# Side-chain swaps in a minibinder against Klebsiella lysozyme

Target, Klebsiella lysozyme (possibly one domain of the protein): MSPTTPSLSQQGLDFIKRTQGLALAPYRDESGLRVIGYGHVLNDYETFSHFTREVAETLLIIDLLQCQRELQQHLRIPLNQSQYDALVSLAFNCGPASPALNTILTHLNHQRFPEALTAWENIRNGRQQRHEECTIFKSRTD

Starting minibinder, 84 residues: MEEFRRLLERELEEVARRRGLPPSTLERARELAEEALEAIRELKSREERAEALAEMKIRDRSNEMGIVMGAIIMAMYELLRRRR

Modelled complex:
């Protein structure tokens, strides 16, 4: 486990909130999954008696902490803040068992950045969001 | 913490009523809820509690854990709302 992995930044959180959008009532995504808030996938029994932006943000924070912990367990190279923020967004959208995420992490761990970015750009689900993540990953912070 | 426990139990009972949870599912949810309360009882900040809860979700991806997390979040929201 690399101790140099940063925490998700406020910019990273704001990006995820913007790209997910806010839903104050459940809806079904392209895959048929029930979603609420900032992209939180509802399990079969999960309900909320009163759903607000504050509840949505709390859900997102917990989901993103889970994503970061799982990335810490698999990521073996240092990333800068922009790279890490982008990767957290990808992990959140893919979910923990995604073969695509595993392929990308494998490339990153071997420092095969072009291969990682190619696999990232080729994810069919949420192509615009994947492209924005890759742009952030490749960017220099100002 | 006693008010938090009461709110959490109320949320669990509401979910069980609205969704018709099997008794075994509700009992498992109650067991997980107690584990969650133990994990956060000594933690003072919202951030620390969120981190502990995220660790529990990593270890347990069952529907019951999802029920408990929803109930805990609603209970936390109700506590904050009451303190305004």
């Amino acid at each position: 486990m690399s101790p140099t992995t940063p925490s998700l930044s406020q910019q990273g959180l704001d990006f995820i909130k913007r790209t997910q959008g806010l839903a104050l009532a459940p809806y079904r995504d392209e895959s048929g999954l029930r979603v609420i808030g900032y992209g939180h996938v509802l399990n079969d029994y999960e309900t909320f008696s009163h759903f607000t932006r504050e509840v949505a943000e709390t859900l997102l924070i917990i989901d993103l902490l889970q994503c970061q912990r799982e990335l810490q367990q698999h990521l073996r190279i240092p990333l800068n803040q922009s790279q890490y923020d982008a990767l957290v967004s990808l992990a959140f959208n893919c979910g923990p068992a995604s073969p695509a995420l595993n392929t990308i992490l494998t490339h990153l761990n071997h420092q095969r950045f072009p291969e990682a970015l190619t696999a990232w750009e080729n994810i069919r689900n949420g192509r615009q969001q994947r492209h924005e993540e890759c742009t952030i990953f490749k960017s220099r912070t100002d | 913490m006693e008010e938090f426990r009461r709110l959490l139990e109320r949320e669990l009972e509401e979910v069980a009523r609205r969704r018709g949870l099997p008794p075994s599912t509700l009992e498992r949810a109650r067991e997980l809820a107690e584990e969650a309360l133990e994990a956060i009882r000594e933690l003072k900040s919202r951030e620390e509690r969120a981190e502990a809860l995220a660790e529990m979700k990593i270890r347990d991806r069952s529907n019951e854990m999802g029920i408990v997390m929803g109930a805990i979040i609603m209970a936390m929201y109700e506590l904050l709302r009451r303190r305004r």

The site comprised a target loop, roughly N43 to T52, and the helix after it. Binder helix 3 lay along that helix, where E51 and E55 paired with target R69, K57 paired with target D63, and A54 and I58 added packing. Binder helix 4 reached from target Y45 across F48 and H50 to the same helix, while R19 in binder helix 1 hydrogen-bonded to the backbone of target D44.

All structures and effects on binding were computed predictions, not measurements. Each round applied swaps to the best binder so far, called the parent.

## Round 1

Swapping K to A at position 57 and M to F at position 76 made predicted binding far weaker. The variant could not be placed reliably on the target. Alanine cannot replace the lysine's salt bridge to target D63, a plausible cause, although the added bulk at 76, near target T58, may also have mattered.

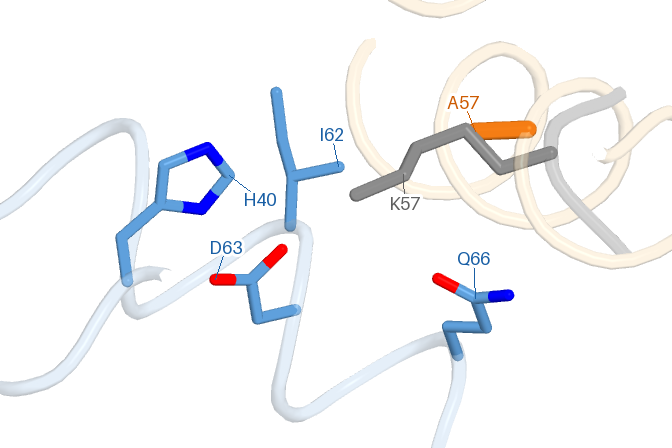
K to A at position 57 near target I62, D63 and Q66, with the old side chain gray, the new one orange and target residues blue. Only one of the repeated predictions is pictured each time, with dashes for its possible hydrogen bonds; the text goes by what most predictions agree on, which may be fewer bonds.

## Round 2

With R to Y at position 18 and E to D at position 51, the design scored far below the parent. Its binding mode was uncertain. Binder R18 had only grazed target F48, whereas E51 had touched target L65 and paired with R69. The shorter aspartate may have fallen out of reach, but neither swap was tested alone.

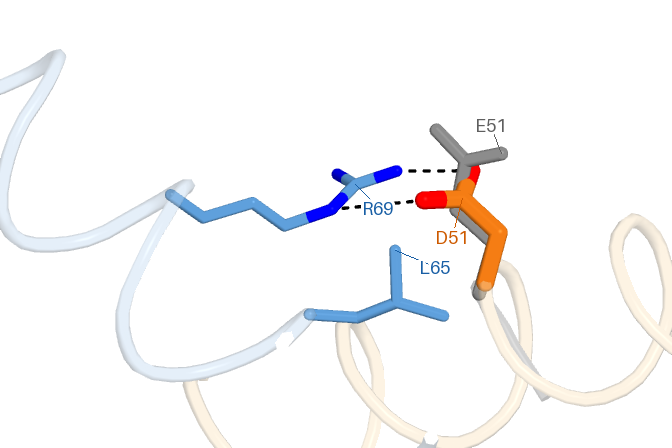
E to D at position 51, with target L65 and R69.

## Round 3

The swap of Y to E at position 77 was predicted to stabilize the complex, and this design became the parent. Tyrosine had rested against target H50, E54 and V55. Glutamate instead met target F51, T52 and V55, hydrogen-bonding to both the backbone and side chain of T52. This suggested that the end of the target loop suited a hydrogen-bond acceptor better than an aromatic ring. Packing also shifted elsewhere, bringing binder L53 against target I62.

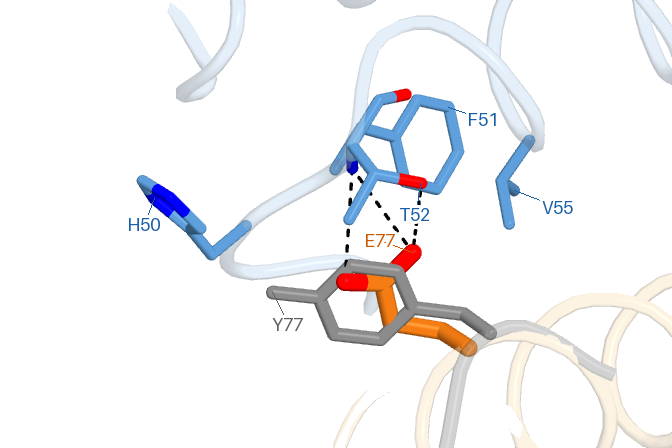
Y to E at position 77, with target H50, F51, T52 and V55.

## Round 4

Changing G to L at position 70 left predicted binding about the same, so the parent stayed. Glycine in helix 4 had hardly reached the target, while leucine contacted its E46, F48, F51 and L59. Neighboring binder I73 lost target F48 and F51, however, so the leucine may simply have traded one set of contacts for another.

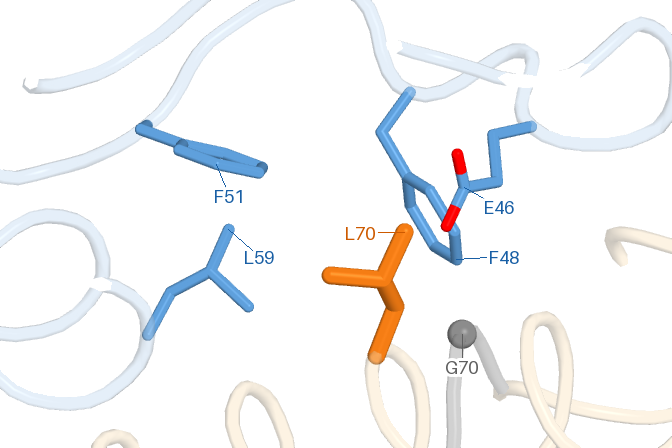
G to L at position 70, with target E46, F48, F51 and L59.

## Round 5

Together, E to K at position 55 and E to Q at position 77 scored below the parent. Lysine replaced a salt bridge to target R69 with a nearby like charge. Glutamine bonded to the backbone of target H50 and T52 but lost the T52 side-chain bond. Either change could have contributed.

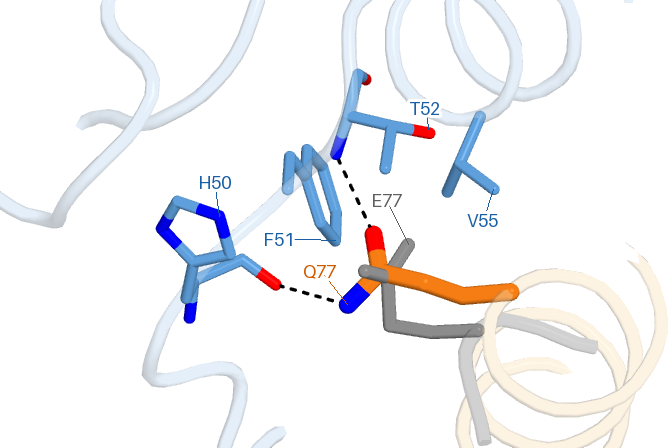
E to Q at position 77, with target H50, F51, T52 and V55.

## Round 6

The swaps I to P at position 58 and G to A at position 70 were predicted to destabilize the complex severely. No dependable arrangement emerged. Isoleucine had lain against target Q66 and R69, and proline, which lacks a backbone NH, may have distorted helix 3. The alanine's effect was not separated.

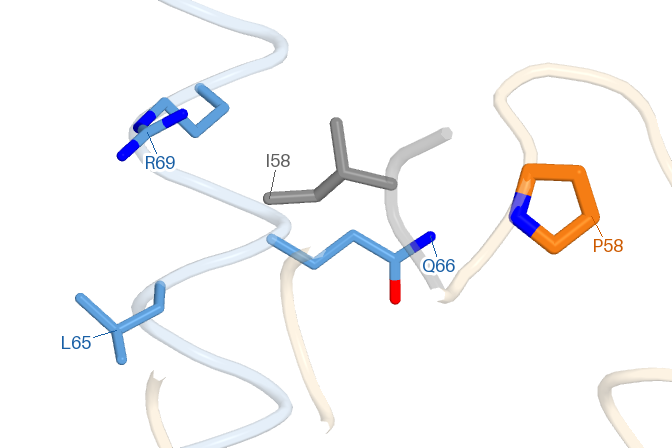
I to P at position 58, with target L65, Q66 and R69.

## Round 7

After swaps of E to M at position 51 and E to W at position 55, predicted binding was weaker. Methionine still touched target L65, but tryptophan only leaned on target R69 where glutamate had formed a salt bridge. Added hydrophobic surface apparently did not make up for removing the acids near this arginine.

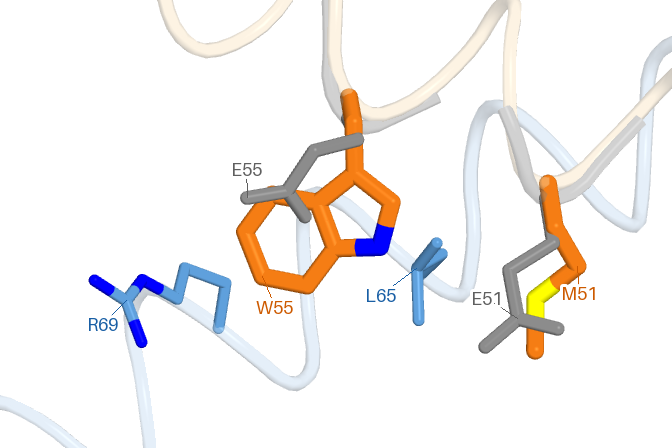
E to M at position 51 and E to W at position 55, with target L65 and R69.

## Round 8

A single swap, L to K at position 53, scored far below the parent. The binder's placement became uncertain. Leucine in helix 3 had sat against target I62, and a charge was probably costly in that nonpolar setting, whether for the interface or the binder's own fold.

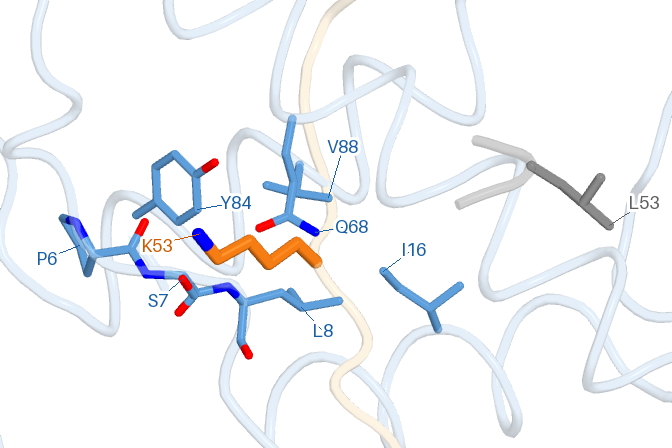
L to K at position 53, with target residues including L8, I16, Q68 and Y84.

## Round 9

Swapping R to I at position 46 weakened predicted binding. Isoleucine in helix 3 still touched target E54 and T58 but could not keep the arginine's salt bridge to E54, suggesting that the charge mattered. Binder E77 also lost a hydrogen bond to target T52.

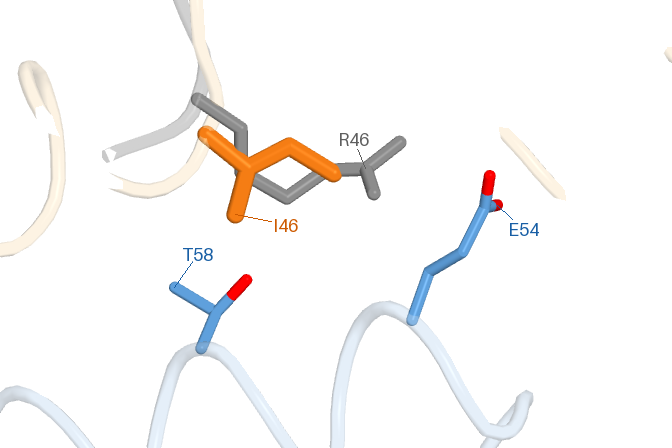
R to I at position 46, with target E54 and T58.

## Round 10

The variant with R to G at position 18 scored about level with the parent and was not kept. Glycine gave up the arginine's contact with target T47, so this helix 1 contact seemed to contribute little.

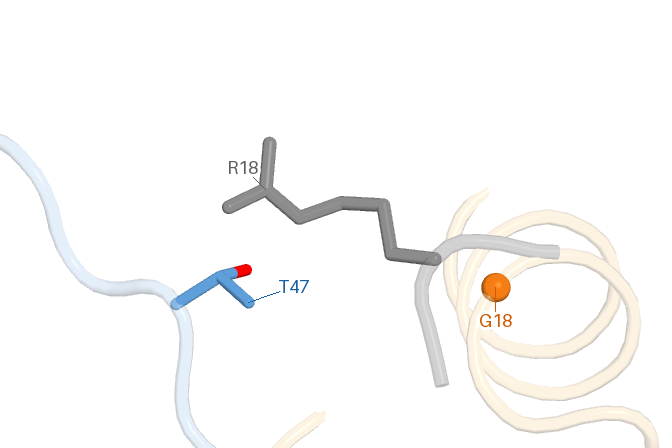
R to G at position 18, with target T47.

## Round 11

Combining R to L at position 46 with R to M at position 61 was predicted to destabilize the complex. Leucine lost the salt bridge to target E54 and the contact with T58. Methionine, in the loop after helix 3, lost the bridge to target E70. Both losses fitted a preference for positive partners opposite these acids, though their shares were unresolved.

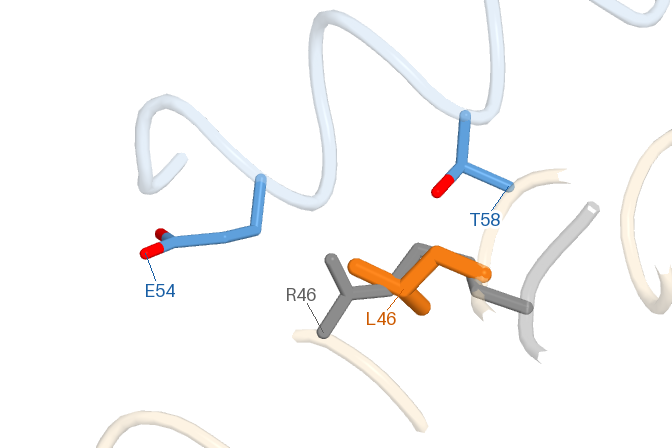
R to L at position 46, with target E54 and T58.

## Round 12

With K to F at position 57, predicted binding was much weaker. The variant had no trustworthy docked structure. Lysine had paired with target D63 and hydrogen-bonded to Q66; a phenyl ring can do neither and may also have crowded the site.

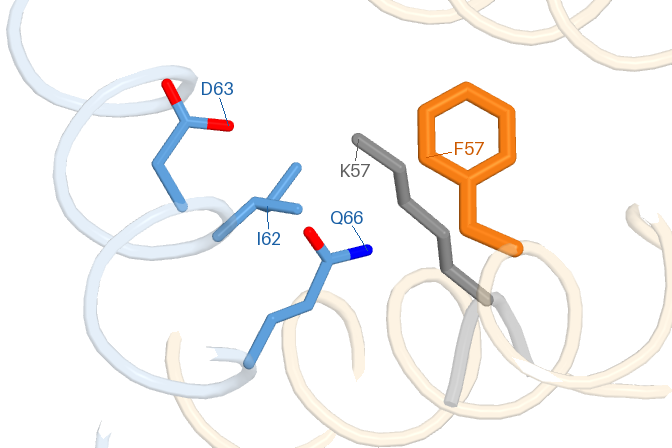
K to F at position 57, with target I62, D63 and Q66.

## Round 13

Swapping G to R at position 20 and R to S at position 83 made little difference to predicted binding, and the parent was retained. Neither the loop position nor the one at the end of helix 4 touched the target consistently, before or after, which probably explained the tolerance.

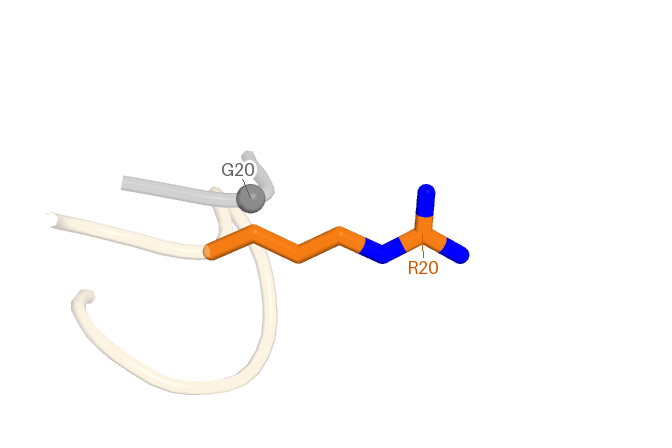
G to R at position 20, with no target residue near enough to draw.

## Round 14

The pair R to N at position 19 and E to F at position 77 scored far below the parent. The complex could not be modelled with confidence. Phenylalanine cannot reproduce the glutamate's hydrogen bonds to target T52, and asparagine may have been too short to reach the backbone of target D44. Either end of the target loop could have lost its hold.

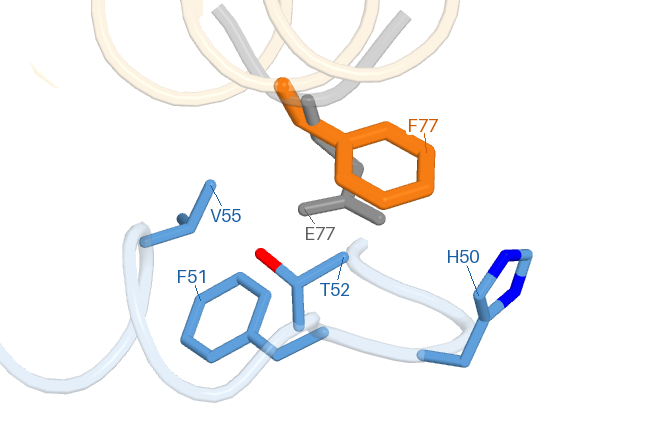
E to F at position 77, with target H50, F51, T52 and V55.

## Round 15

Changing K to V at position 57 gave weaker predicted binding. Valine stayed against target Q66 but lost the hydrogen bond to it and the salt bridge to target D63. This pointed to the lysine's charged tip as important, beyond the packing of its carbon chain.

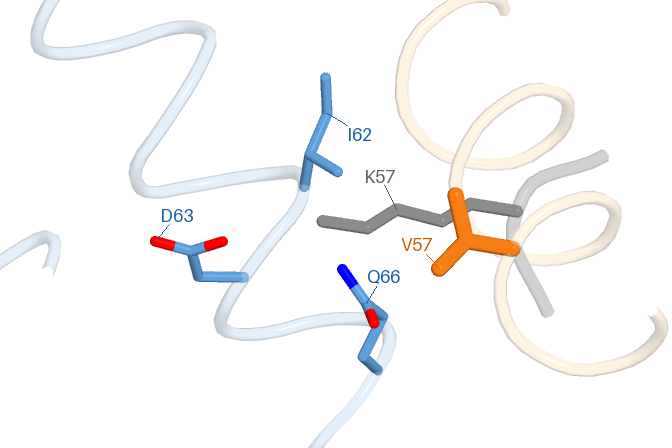
K to V at position 57, with target I62, D63 and Q66.

## Round 16

Introducing L to P at position 53 and A to I at position 54 was predicted to destabilize the complex greatly. No reliable binding geometry was found. Both original residues had met target I62, and the alanine also met L65. Proline may have disrupted helix 3, or isoleucine may have been too large for this close approach.

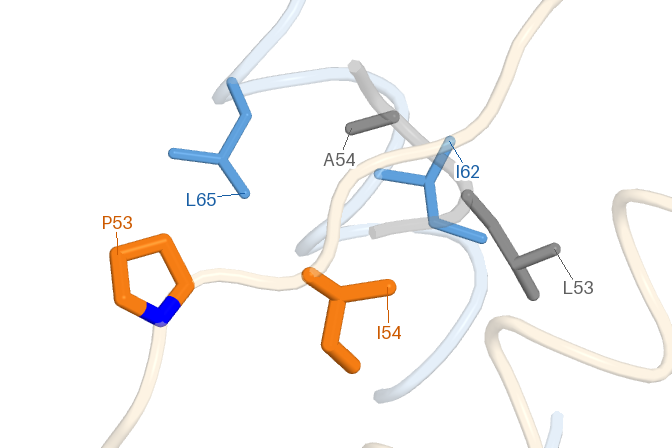
L to P at position 53 and A to I at position 54, with target I62 and L65.

## Round 17

The swap of L to I at position 80 scored above the parent and was carried forward. Leucine had only brushed target T52, E54 and V55. Isoleucine settled against target E54, and binder R81 gained contact with target H50. The different branching may have seated the end of helix 4 more closely.

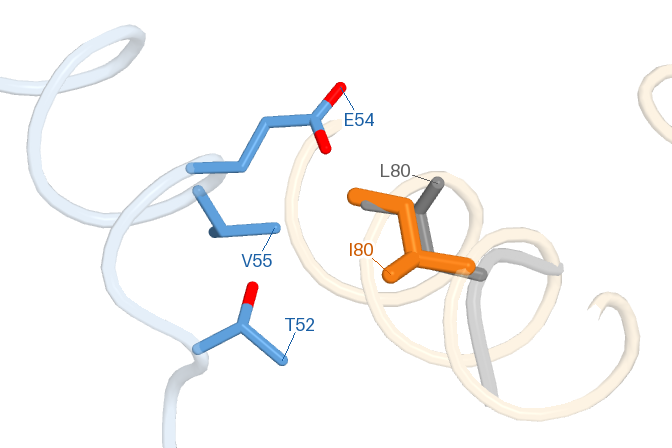
L to I at position 80, with target T52, E54 and V55.

## Round 18

With G to A at position 70 and M to L at position 74, predicted binding was stronger, and both swaps entered the parent. Alanine reached target Y45 and E46, while leucine preserved the contact with target F48. A methyl group may have filled a gap and steadied the helix without displacing binder I73, but the gain belonged to the pair. It also made proline the likelier cause of the drop in round 6.

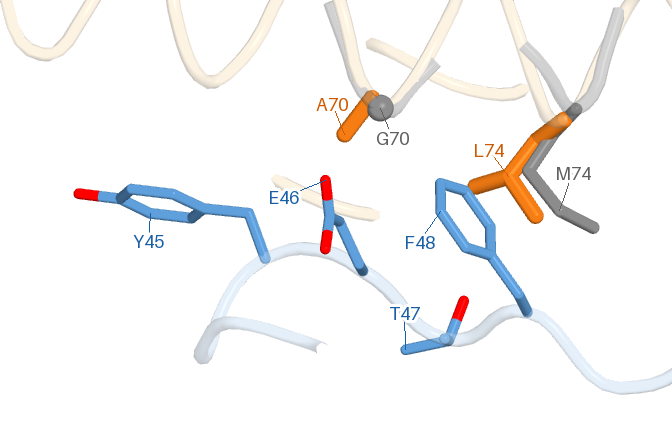
G to A at position 70 and M to L at position 74, with target Y45, E46, T47 and F48.

## Round 19

Swapping G to K at position 66 and E to D at position 77 was predicted to stabilize the complex, and both were kept. Lysine lay against target Y45, where glycine had made no lasting contact. Aspartate bonded to both the backbone and side chain of target T52, whereas this parent's glutamate held only the backbone. Binder K57 also regained its bridge to target D63. Either swap could have supplied the benefit.

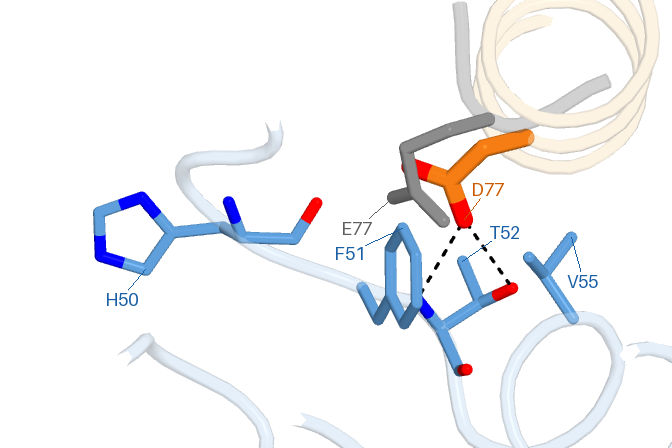
E to D at position 77, with target H50, F51, T52 and V55.

## The final design

The design from round 19 was the best overall and scored far above the start. Its changes, K66, A70, L74, D77 and I80, all lay in helix 4.

Final sequence: MEEFRRLLERELEEVARRRGLPPSTLERARELAEEALEAIRELKSREERAEALAEMKIRDRSNEMKIVMAAIILAMDELIRRRR

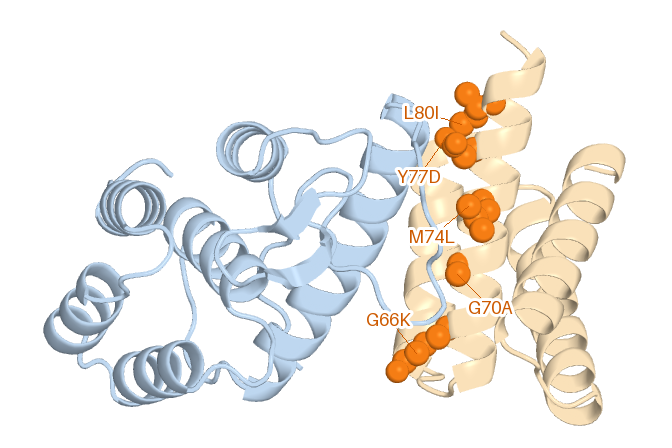
The final complex, with the target pale blue, the binder pale orange and side chains that differ from the start as orange spheres.

## What the predictions favored

Along the target helix, the predictions favored complementary charges around a nonpolar patch. Single swaps supported binder K57 opposite target D63 and Q66, binder R46 opposite target E54, and a hydrophobic L53 against target I62. Paired swaps gave less direct support for acids at binder positions 51 and 55 near target R69, a small residue at 54 and an aliphatic one at 58.

Along the target loop, they favored an acid at binder position 77 to accept hydrogen bonds from target T52, with isoleucine nearby at 80. The best combination also set binder K66, I67 and a compact A70 against target Y45, and hydrophobic I73 and L74 against target F48.

Binder positions 18, 20 and 83 tolerated the swaps tried, and leucine's extra bulk at 70 brought no predicted gain. The changes to avoid were nonpolar replacements for the salt-bridging residues and lysine at 53, and probably also proline in helix 3, a positive charge facing target R69 and an aromatic ring at 77.